Mutational analysis of a nanobody designed against a Ruminococcus acylphosphatase

The target is an acylphosphatase from Ruminococcus, possibly a single domain of it, with the sequence: MLTKRKTIRRAYRFYGRVQAVGFRWQARTAAQHYGATGWVRNEYDDSVSMEIQATADVIDEVIAAIRRGTYIRIDRMEVRELATDPEERGFRVRY

The starting binder is a nanobody (VHH) of 114 residues: QVQLVESGGGLVQAGGSLRLSCAASGSLSGIKSMGWYRQAPGKQRELVAAIYSGGILAYADSVKGRFTLSRDNAKNTVYLQMNSLKPEDTAVYYCNVKLAQDYWGQGTQVTVSS

Folding the sequences together gives this model.
């Protein structure tokens, strides 16, 4: 039987019109729908930080869902690969 | 139905520069993203830089400020300008184009000596 796709973990930093536009709600809602774990947080420089753990396809779907937010405009992302945390559960907003 | 031709790799001393190019041809309607991944021995393949539909740029944190991705839409070509190269940048670099499925180049070796 083929092995399933590998779970990975990534840190993102999103720049653009990303605070006060429902970004964190969209991120949590999409992550919970697709079963991704991690967290999302506003930063003082008006960016949003997110750590997300899932397969690459699921992460792509979560980001696509965020981009569909009516008032959200992502202009640029910074990405870093992280070690996975197999004990992590859920996806939450951090402050 | 998509072909990718990579060029520009090689051996360079630390602090040097290289420019990678990737020319795409074939059925290119509906591109979701174009960009570069890299893989060093014993490590997983990681995103280096990509441009998504709508013009969103993504860069690996480790290359931010040193690498610049650009695209020539008329030629369906993406370029990766790699400045201030470090030995840690040594890897095989793969062009990637995402449509309904992923397409990958054959890879080009970049080796940065100290």
């Amino acid at each position: 039987m083929l092995t399933k796709r590998k779970t990975i973990r990534r840190a993102y930093r999103f720049y653009g019109r990303v605070q006060a536009v429902g970004f964190r709600w969209q991120a949590r809602t999409a992550a919970q729908h697709y079963g991704a774990t991690g967290w999302v947080r506003n930063e003082y420089d008006d960016s949003v930080s997110m750590e997300i753990q899932a397969t690459a396809d699921v992460i792509d779907e979560v980001i696509a869902a965020i981009r569909r937010g009516t008032y959200i405009r992502i202009d640029r992302m910074e990405v870093r690969e992280l070690a996975t945390d197999p004990e992590e559960r859920g996806f939450r907003v951090r402050y | 139905q998509v072909q990718l031709v990579e060029s520009g790799g090689g051996l360079v001393q630390a602090g040097g520069s290289l420019r990678l190019s990737c020319a795409a041809s074939g059925s290119l309607s509906g591109i979701k993203s174009m960009g570069w991944y890299r893989q060093a021995p014993g490590k997983q393949r990681e995103l280096v830089a990509a441009i998504y539909s709508g013009g969103i740029l993504a860069y690996a944190d480790s290359v931010k400020g040193r690498f610049t991705l650009s695209r020539d839409n008329a030629k369906n070509t993406v370029y990766l300008q790699m400045n201030s190269l470090k030995p840690e940048d040594t890897a095989v670099y793969y062009c990637n184009v995402k449509l309904a499925q992923d397409y990958w180049g054959q890879g080009t070796q970049v080796t940065v000596s100290s």

The site centres on a β-strand of the target running from Ile74 to Glu81, together with a neighbouring helix that carries Arg67. In the starting design, binder residues Leu57 and Tyr59 of CDR2 and Asp61 of the framework pair their backbone with that of target Met77 and Val79, much as strands pair in a sheet. Residues are numbered sequentially along each chain, not by an antibody scheme. All structures and binding outcomes described here are computed predictions, not measurements. Each variant is built on the best design so far, called the baseline, and compared with it.

The first variant changes glycine 55 to leucine and leucine 57 to phenylalanine. Binder Gly55 only grazes target Asp75, while Leu57 makes a backbone hydrogen bond with target Met77. As far as predicted binding goes, the pair is detrimental. No reliable bound arrangement emerges, so there are no new contacts to inspect, and the effects of the two larger side chains cannot be separated.

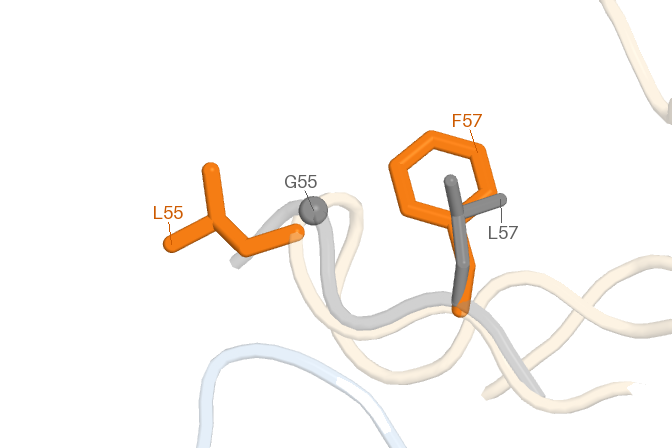
Glycine 55 to leucine and leucine 57 to phenylalanine on the baseline pose, with old side chains gray and new ones orange; target residues, blue in the close-ups, are too distant to appear here. The close-ups each come from a single predicted structure, whose polar contacts are dashed; the description keeps to bonds found in a majority of the models.

The next variant changes tyrosine 52 to tryptophan, enlarging a CDR2 ring that rests against target Met77. Applied to this binder, the mutation is predicted to be neutral, and it is not kept. Tryptophan lies against the same methionine, and elsewhere binder Asp61 gains a salt bridge with target Arg80. Either aromatic ring seems to serve the flexible methionine side chain about equally well.

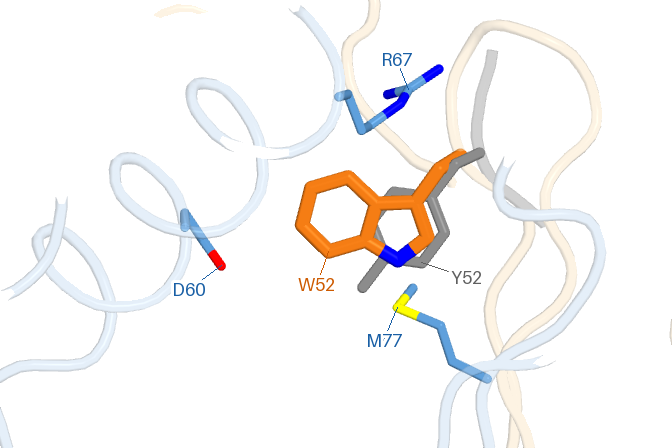
Tyrosine 52 to tryptophan, with target Asp60, Arg67 and Met77.

Glycine 55 to isoleucine is then combined with alanine 58 to valine. The glycine lies at the fringe of target Asp75, and the alanine sits against target Met77. This variant is dropped, as it is predicted to bind worse. It cannot be placed on the target with confidence. Both new residues are β-branched and may restrict the CDR2 backbone, but either could be responsible.

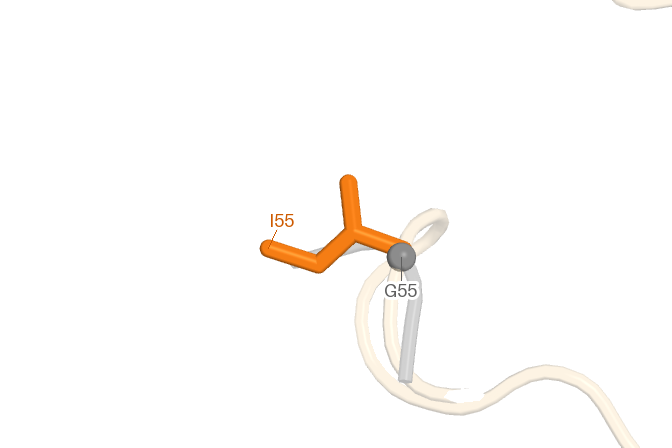
Glycine 55 to isoleucine on the baseline pose, with no target residue near enough to draw.

Another variant changes serine 53 to lysine and tyrosine 59 to threonine. The serine backbone hydrogen-bonds to target Arg67, and the tyrosine backbone to target Met77 and Val79. In terms of computed binding, the combination is detrimental, and no dependable complex results. A lysine near Arg67 could be repelled, and threonine removes a large ring from the paired segment, although neither explanation is tested alone.

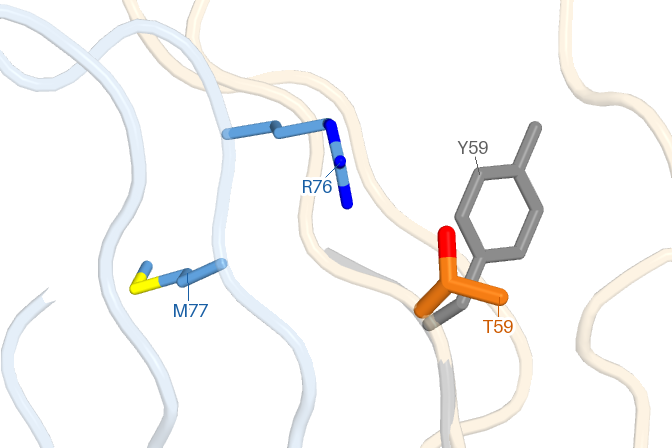
Tyrosine 59 to threonine, with target Arg76 and Met77.

Glycine 55 to serine, made alone, places a small polar side chain where the binder brushes target Asp75. The mutation is predicted to be detrimental to binding, and the nanobody's position becomes uncertain. So marginal a contact does not explain the loss. The loop may need a backbone conformation that glycine adopts most easily, which would also fit the leucine and isoleucine variants.

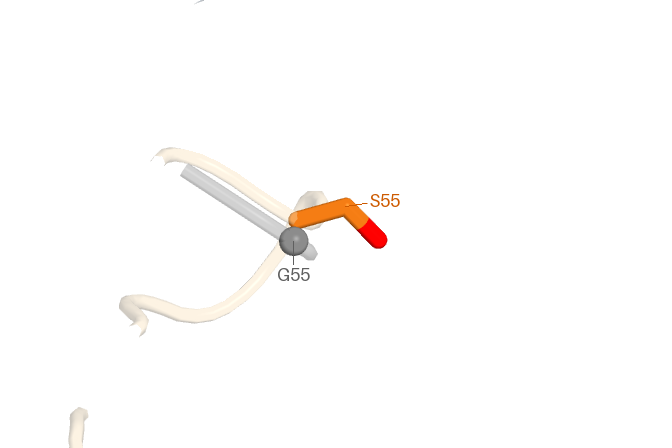
Glycine 55 to serine, with no target residue within drawing distance.

Tyrosine 52 to alanine and tyrosine 59 to glutamate together replace the ring touching target Met77 and the residue paired with target Met77 and Val79. The variant is discarded, with weaker binding expected and no well-defined pose. Alanine probably leaves the methionine less covered, while glutamate brings negative charge near target Glu78, and either could contribute.

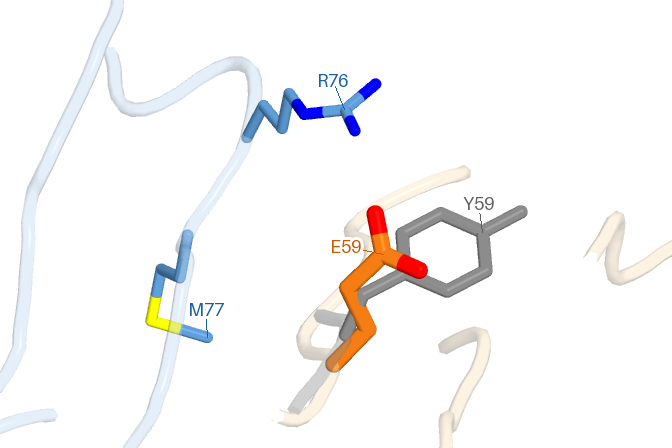
Tyrosine 59 to glutamate on the baseline pose, with target Arg76 and Met77.

The following variant changes leucine 57 to tyrosine and tyrosine 59 to phenylalanine. Both original residues bond through their backbones to target Met77, and Tyr59 also to target Val79. Where modelled binding is concerned, the pair is detrimental, and it yields no trustworthy interface. Both replacements could in principle make the same backbone bonds, so side-chain identity appears to matter at one or both positions.

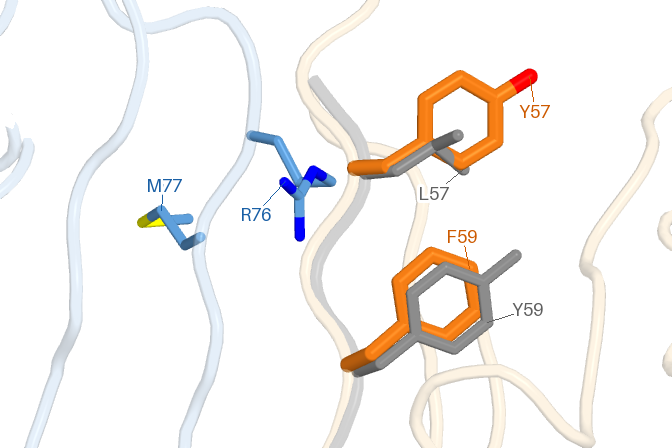
Leucine 57 to tyrosine and tyrosine 59 to phenylalanine, with target Arg76 and Met77.

Tyrosine 59 to asparagine alters only the residue paired with target Met77 and Val79. In this binder, the mutation is predicted to be detrimental, leaving no settled binding mode. The loss here belongs to position 59 alone. The tyrosine plausibly helps hold its segment in shape for pairing, a role that asparagine, a poor strand former, would fill less well.

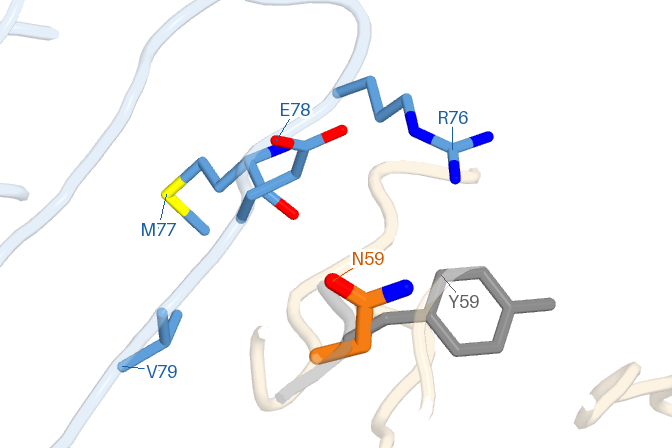
Tyrosine 59 to asparagine on the baseline pose, with target Arg76, Met77, Glu78 and Val79.

Isoleucine 56 to asparagine changes a side chain nestled among target Arg67, Ile74 and Met77. This variant is set aside, since its predicted binding is worse. No convincing pose is found, but the likely cause is that a polar amide is a poor partner for a patch formed by two hydrophobic residues and the aliphatic stem of an arginine.

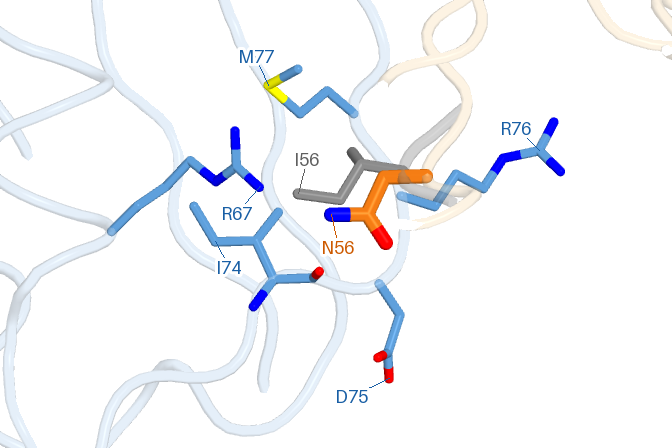
Isoleucine 56 to asparagine on the baseline pose, with target Arg67, Ile74, Asp75, Arg76 and Met77.

Tyrosine 52 to leucine is next paired with alanine 58 to leucine, at two positions that both lean on target Met77. As far as predicted binding goes, the pair is beneficial, and both mutations enter the baseline. Binder Leu58 reaches target Val79 as well as Met77, whereas Leu52 only skims target Arg67 and Met77. Binder Asp61 gains a salt bridge with target Arg80, and binder Leu47 loses its contact with Val79. Fuller coverage of the strand's hydrophobic face by Leu58 is a plausible reason for the gain, although that mutation is not isolated.

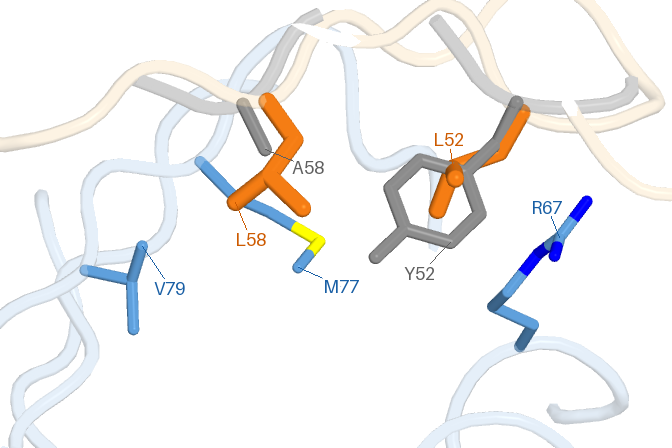
Alanine 58 to leucine and tyrosine 52 to leucine, with target Arg67, Met77 and Val79.

Leucine 57 to alanine shortens a residue whose backbone, in this baseline, bonds with both target Asp75 and Met77. Applied here, the mutation is predicted to be detrimental, and leucine stays. Alanine keeps the same hydrogen bonds, so the contacts do not account for the result. The leucine side chain may instead support the local fold.

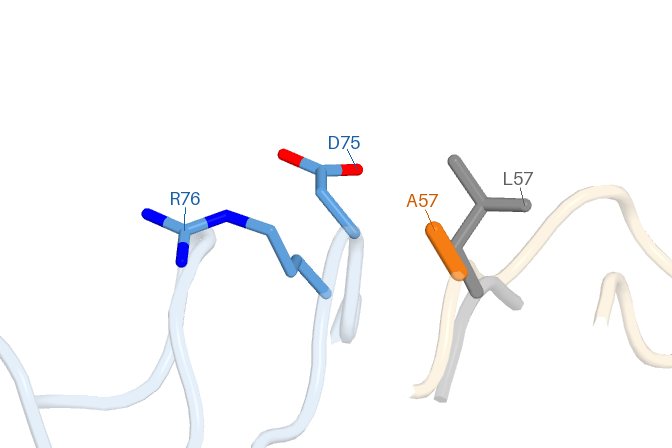
Leucine 57 to alanine, with target Asp75 and Arg76.

The next variant returns leucine 52 to tyrosine and changes aspartate 102 to arginine. The leucine has only glancing contact with target Arg67 and Met77, and the aspartate, in CDR3, has no consistent partner on the target. The variant is kept as the new baseline, with far better predicted binding. Tyr52 again rests on target Met77, and Arg102 forms a salt bridge with Asp60 on the target helix. Binder Glu46, Leu47 and Leu58 gain contacts with target Glu81, Val79 and Tyr12, respectively. In exchange, the binder gives up a hydrogen bond from Ser53 to target Arg67, the Leu57 bond to target Asp75, and a contact between Tyr59 and target Arg76. The restored ring and the new charge pair may both contribute, in unknown proportions.

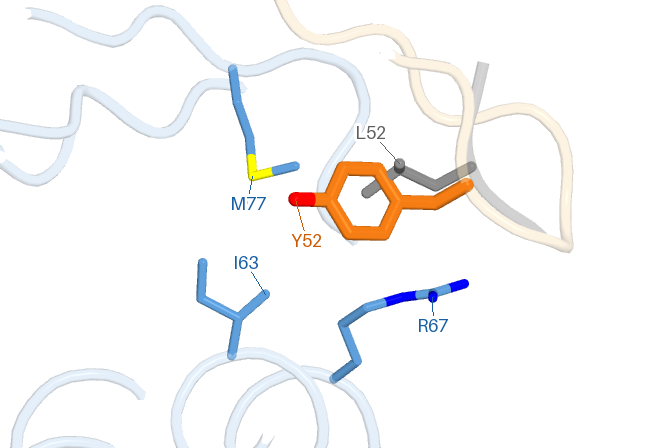
Leucine 52 to tyrosine, with target Ile63, Arg67 and Met77.

Tyrosine 52 to tryptophan is now combined with leucine 58 to isoleucine. The tyrosine touches target Met77, and the leucine spans target Tyr12, Met77 and Val79. For computed binding, the pair is strongly detrimental, and no reliable complex is obtained. The earlier neutrality of tryptophan casts suspicion on isoleucine, which branches closer to the backbone. However, the binder has since changed, and the larger ring may no longer fit.

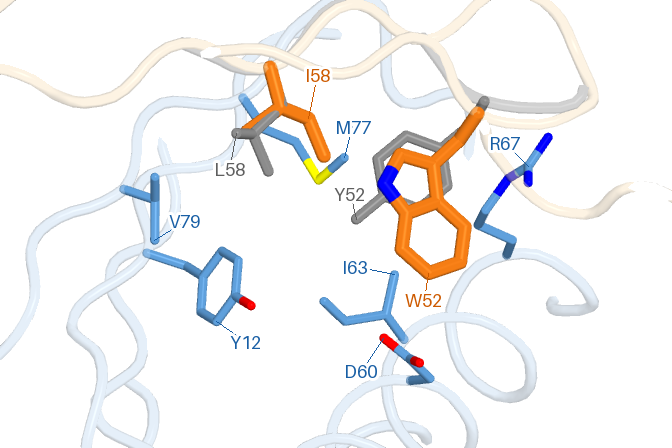
Leucine 58 to isoleucine and tyrosine 52 to tryptophan on the baseline pose, with target Tyr12, Asp60, Ile63, Arg67, Met77 and Val79.

Serine 53 to leucine and leucine 57 to glycine alter residues whose backbones bond to target Arg67 and Met77, respectively. Together they are predicted to be highly detrimental to binding, and the docking becomes uncertain. Glycine may loosen the paired segment, in line with the cost of alanine there, while leucine offers the arginine no polar side chain.

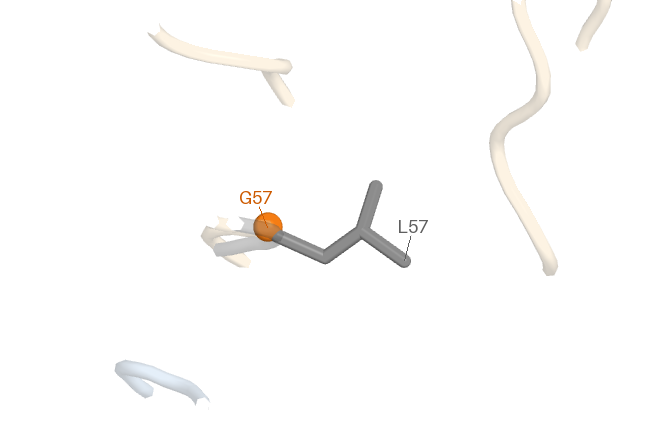
Leucine 57 to glycine, with no target residue close enough to show.

Serine 53 to aspartate is a single mutation at the residue whose backbone bonds to target Arg67. This variant is carried forward, as it is expected to bind better. Aspartate preserves the backbone bond and adds a salt bridge to the same arginine. The gain probably comes from placing a carboxylate beside a positive group that is already held nearby, something neither lysine nor leucine could supply.

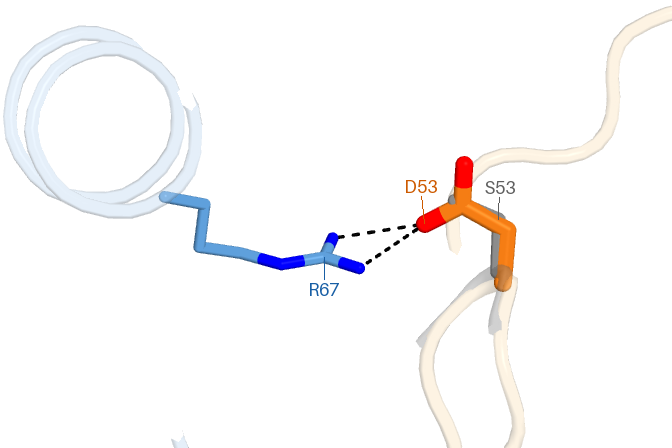
Serine 53 to aspartate, with target Arg67.

Leucine 58 to aspartate is then made with tyrosine 59 to phenylalanine. The leucine covers target Tyr12, Met77 and Val79, and the tyrosine backbone pairs with the latter two. As regards predicted binding, the combination is strongly detrimental and gives no credible pose. Burying a carboxylate against a hydrophobic surface is likely to be costly, though the missing tyrosine hydroxyl may also matter.

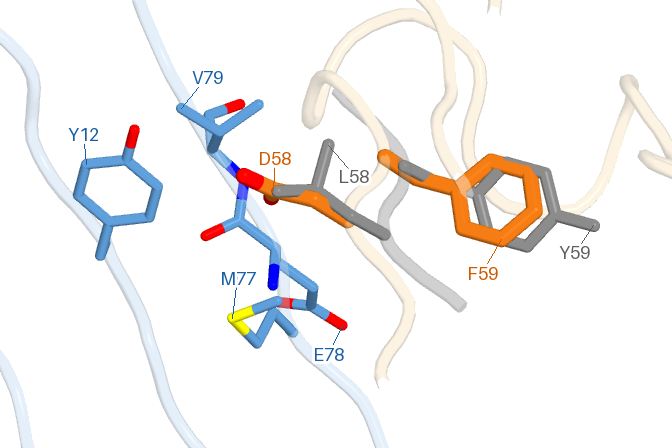
Leucine 58 to aspartate and tyrosine 59 to phenylalanine on the baseline pose, with target Tyr12, Met77, Glu78 and Val79.

Tyrosine 59 to asparagine and arginine 102 to asparagine change, respectively, a backbone partner of target Met77 and Val79 and a salt-bridge partner of target Asp60. Applied to this binder, they are predicted to be highly detrimental, and the bound arrangement is unresolved. Asparagine 59 is already unfavorable alone in the starting design, and removing the positive charge at 102 may add to the loss.

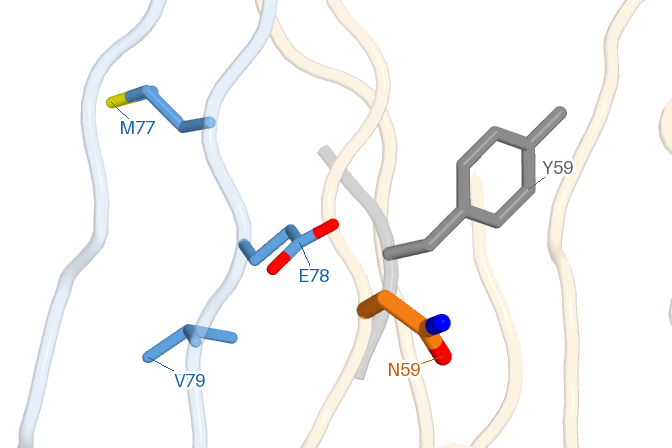
Tyrosine 59 to asparagine, with target Met77, Glu78 and Val79.

The best design overall carries serine 53 to aspartate, alanine 58 to leucine and aspartate 102 to arginine: QVQLVESGGGLVQAGGSLRLSCAASGSLSGIKSMGWYRQAPGKQRELVAAIYDGGILLYADSVKGRFTLSRDNAKNTVYLQMNSLKPEDTAVYYCNVKLAQRYWGQGTQVTVSS

It is predicted to bind far better than the starting nanobody, and its interface is modelled with confidence.

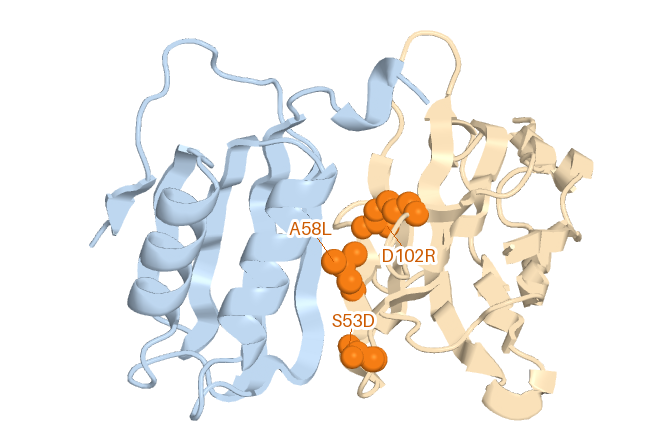
The final complex, with the target pale blue, the binder pale orange and the side chains that differ from the start as orange spheres.

Taken together, the predictions favor a binder that pairs its backbone at positions 57, 59 and 61 with target Met77 and Val79 and covers the adjacent hydrophobic surface. That surface is served by leucine at 58 against target Tyr12, Met77 and Val79, isoleucine at 56 against target Arg67 and Ile74, and tyrosine at 52 against Met77, although position 52 shows some tolerance. Around this core they favor complementary charges, with binder Asp53 facing target Arg67 and binder Arg102 facing target Asp60. The final model also has salt bridges from binder Lys98 to target Asp57 and Asp60, from binder Lys64 to target Glu78, and from binder Asp61 to target Arg80, none of them tested by mutation.

The predictions also favor retaining binder Gly55, Leu57 and Tyr59, even though their contacts are slight or made mainly through the backbone. They argue against adding a side chain at 55, shortening 57, or placing asparagine at 56 or 59. On the weaker evidence of paired mutations, they also disfavor a positive or bulky hydrophobic residue at 53 and an acidic or β-branched one at 58.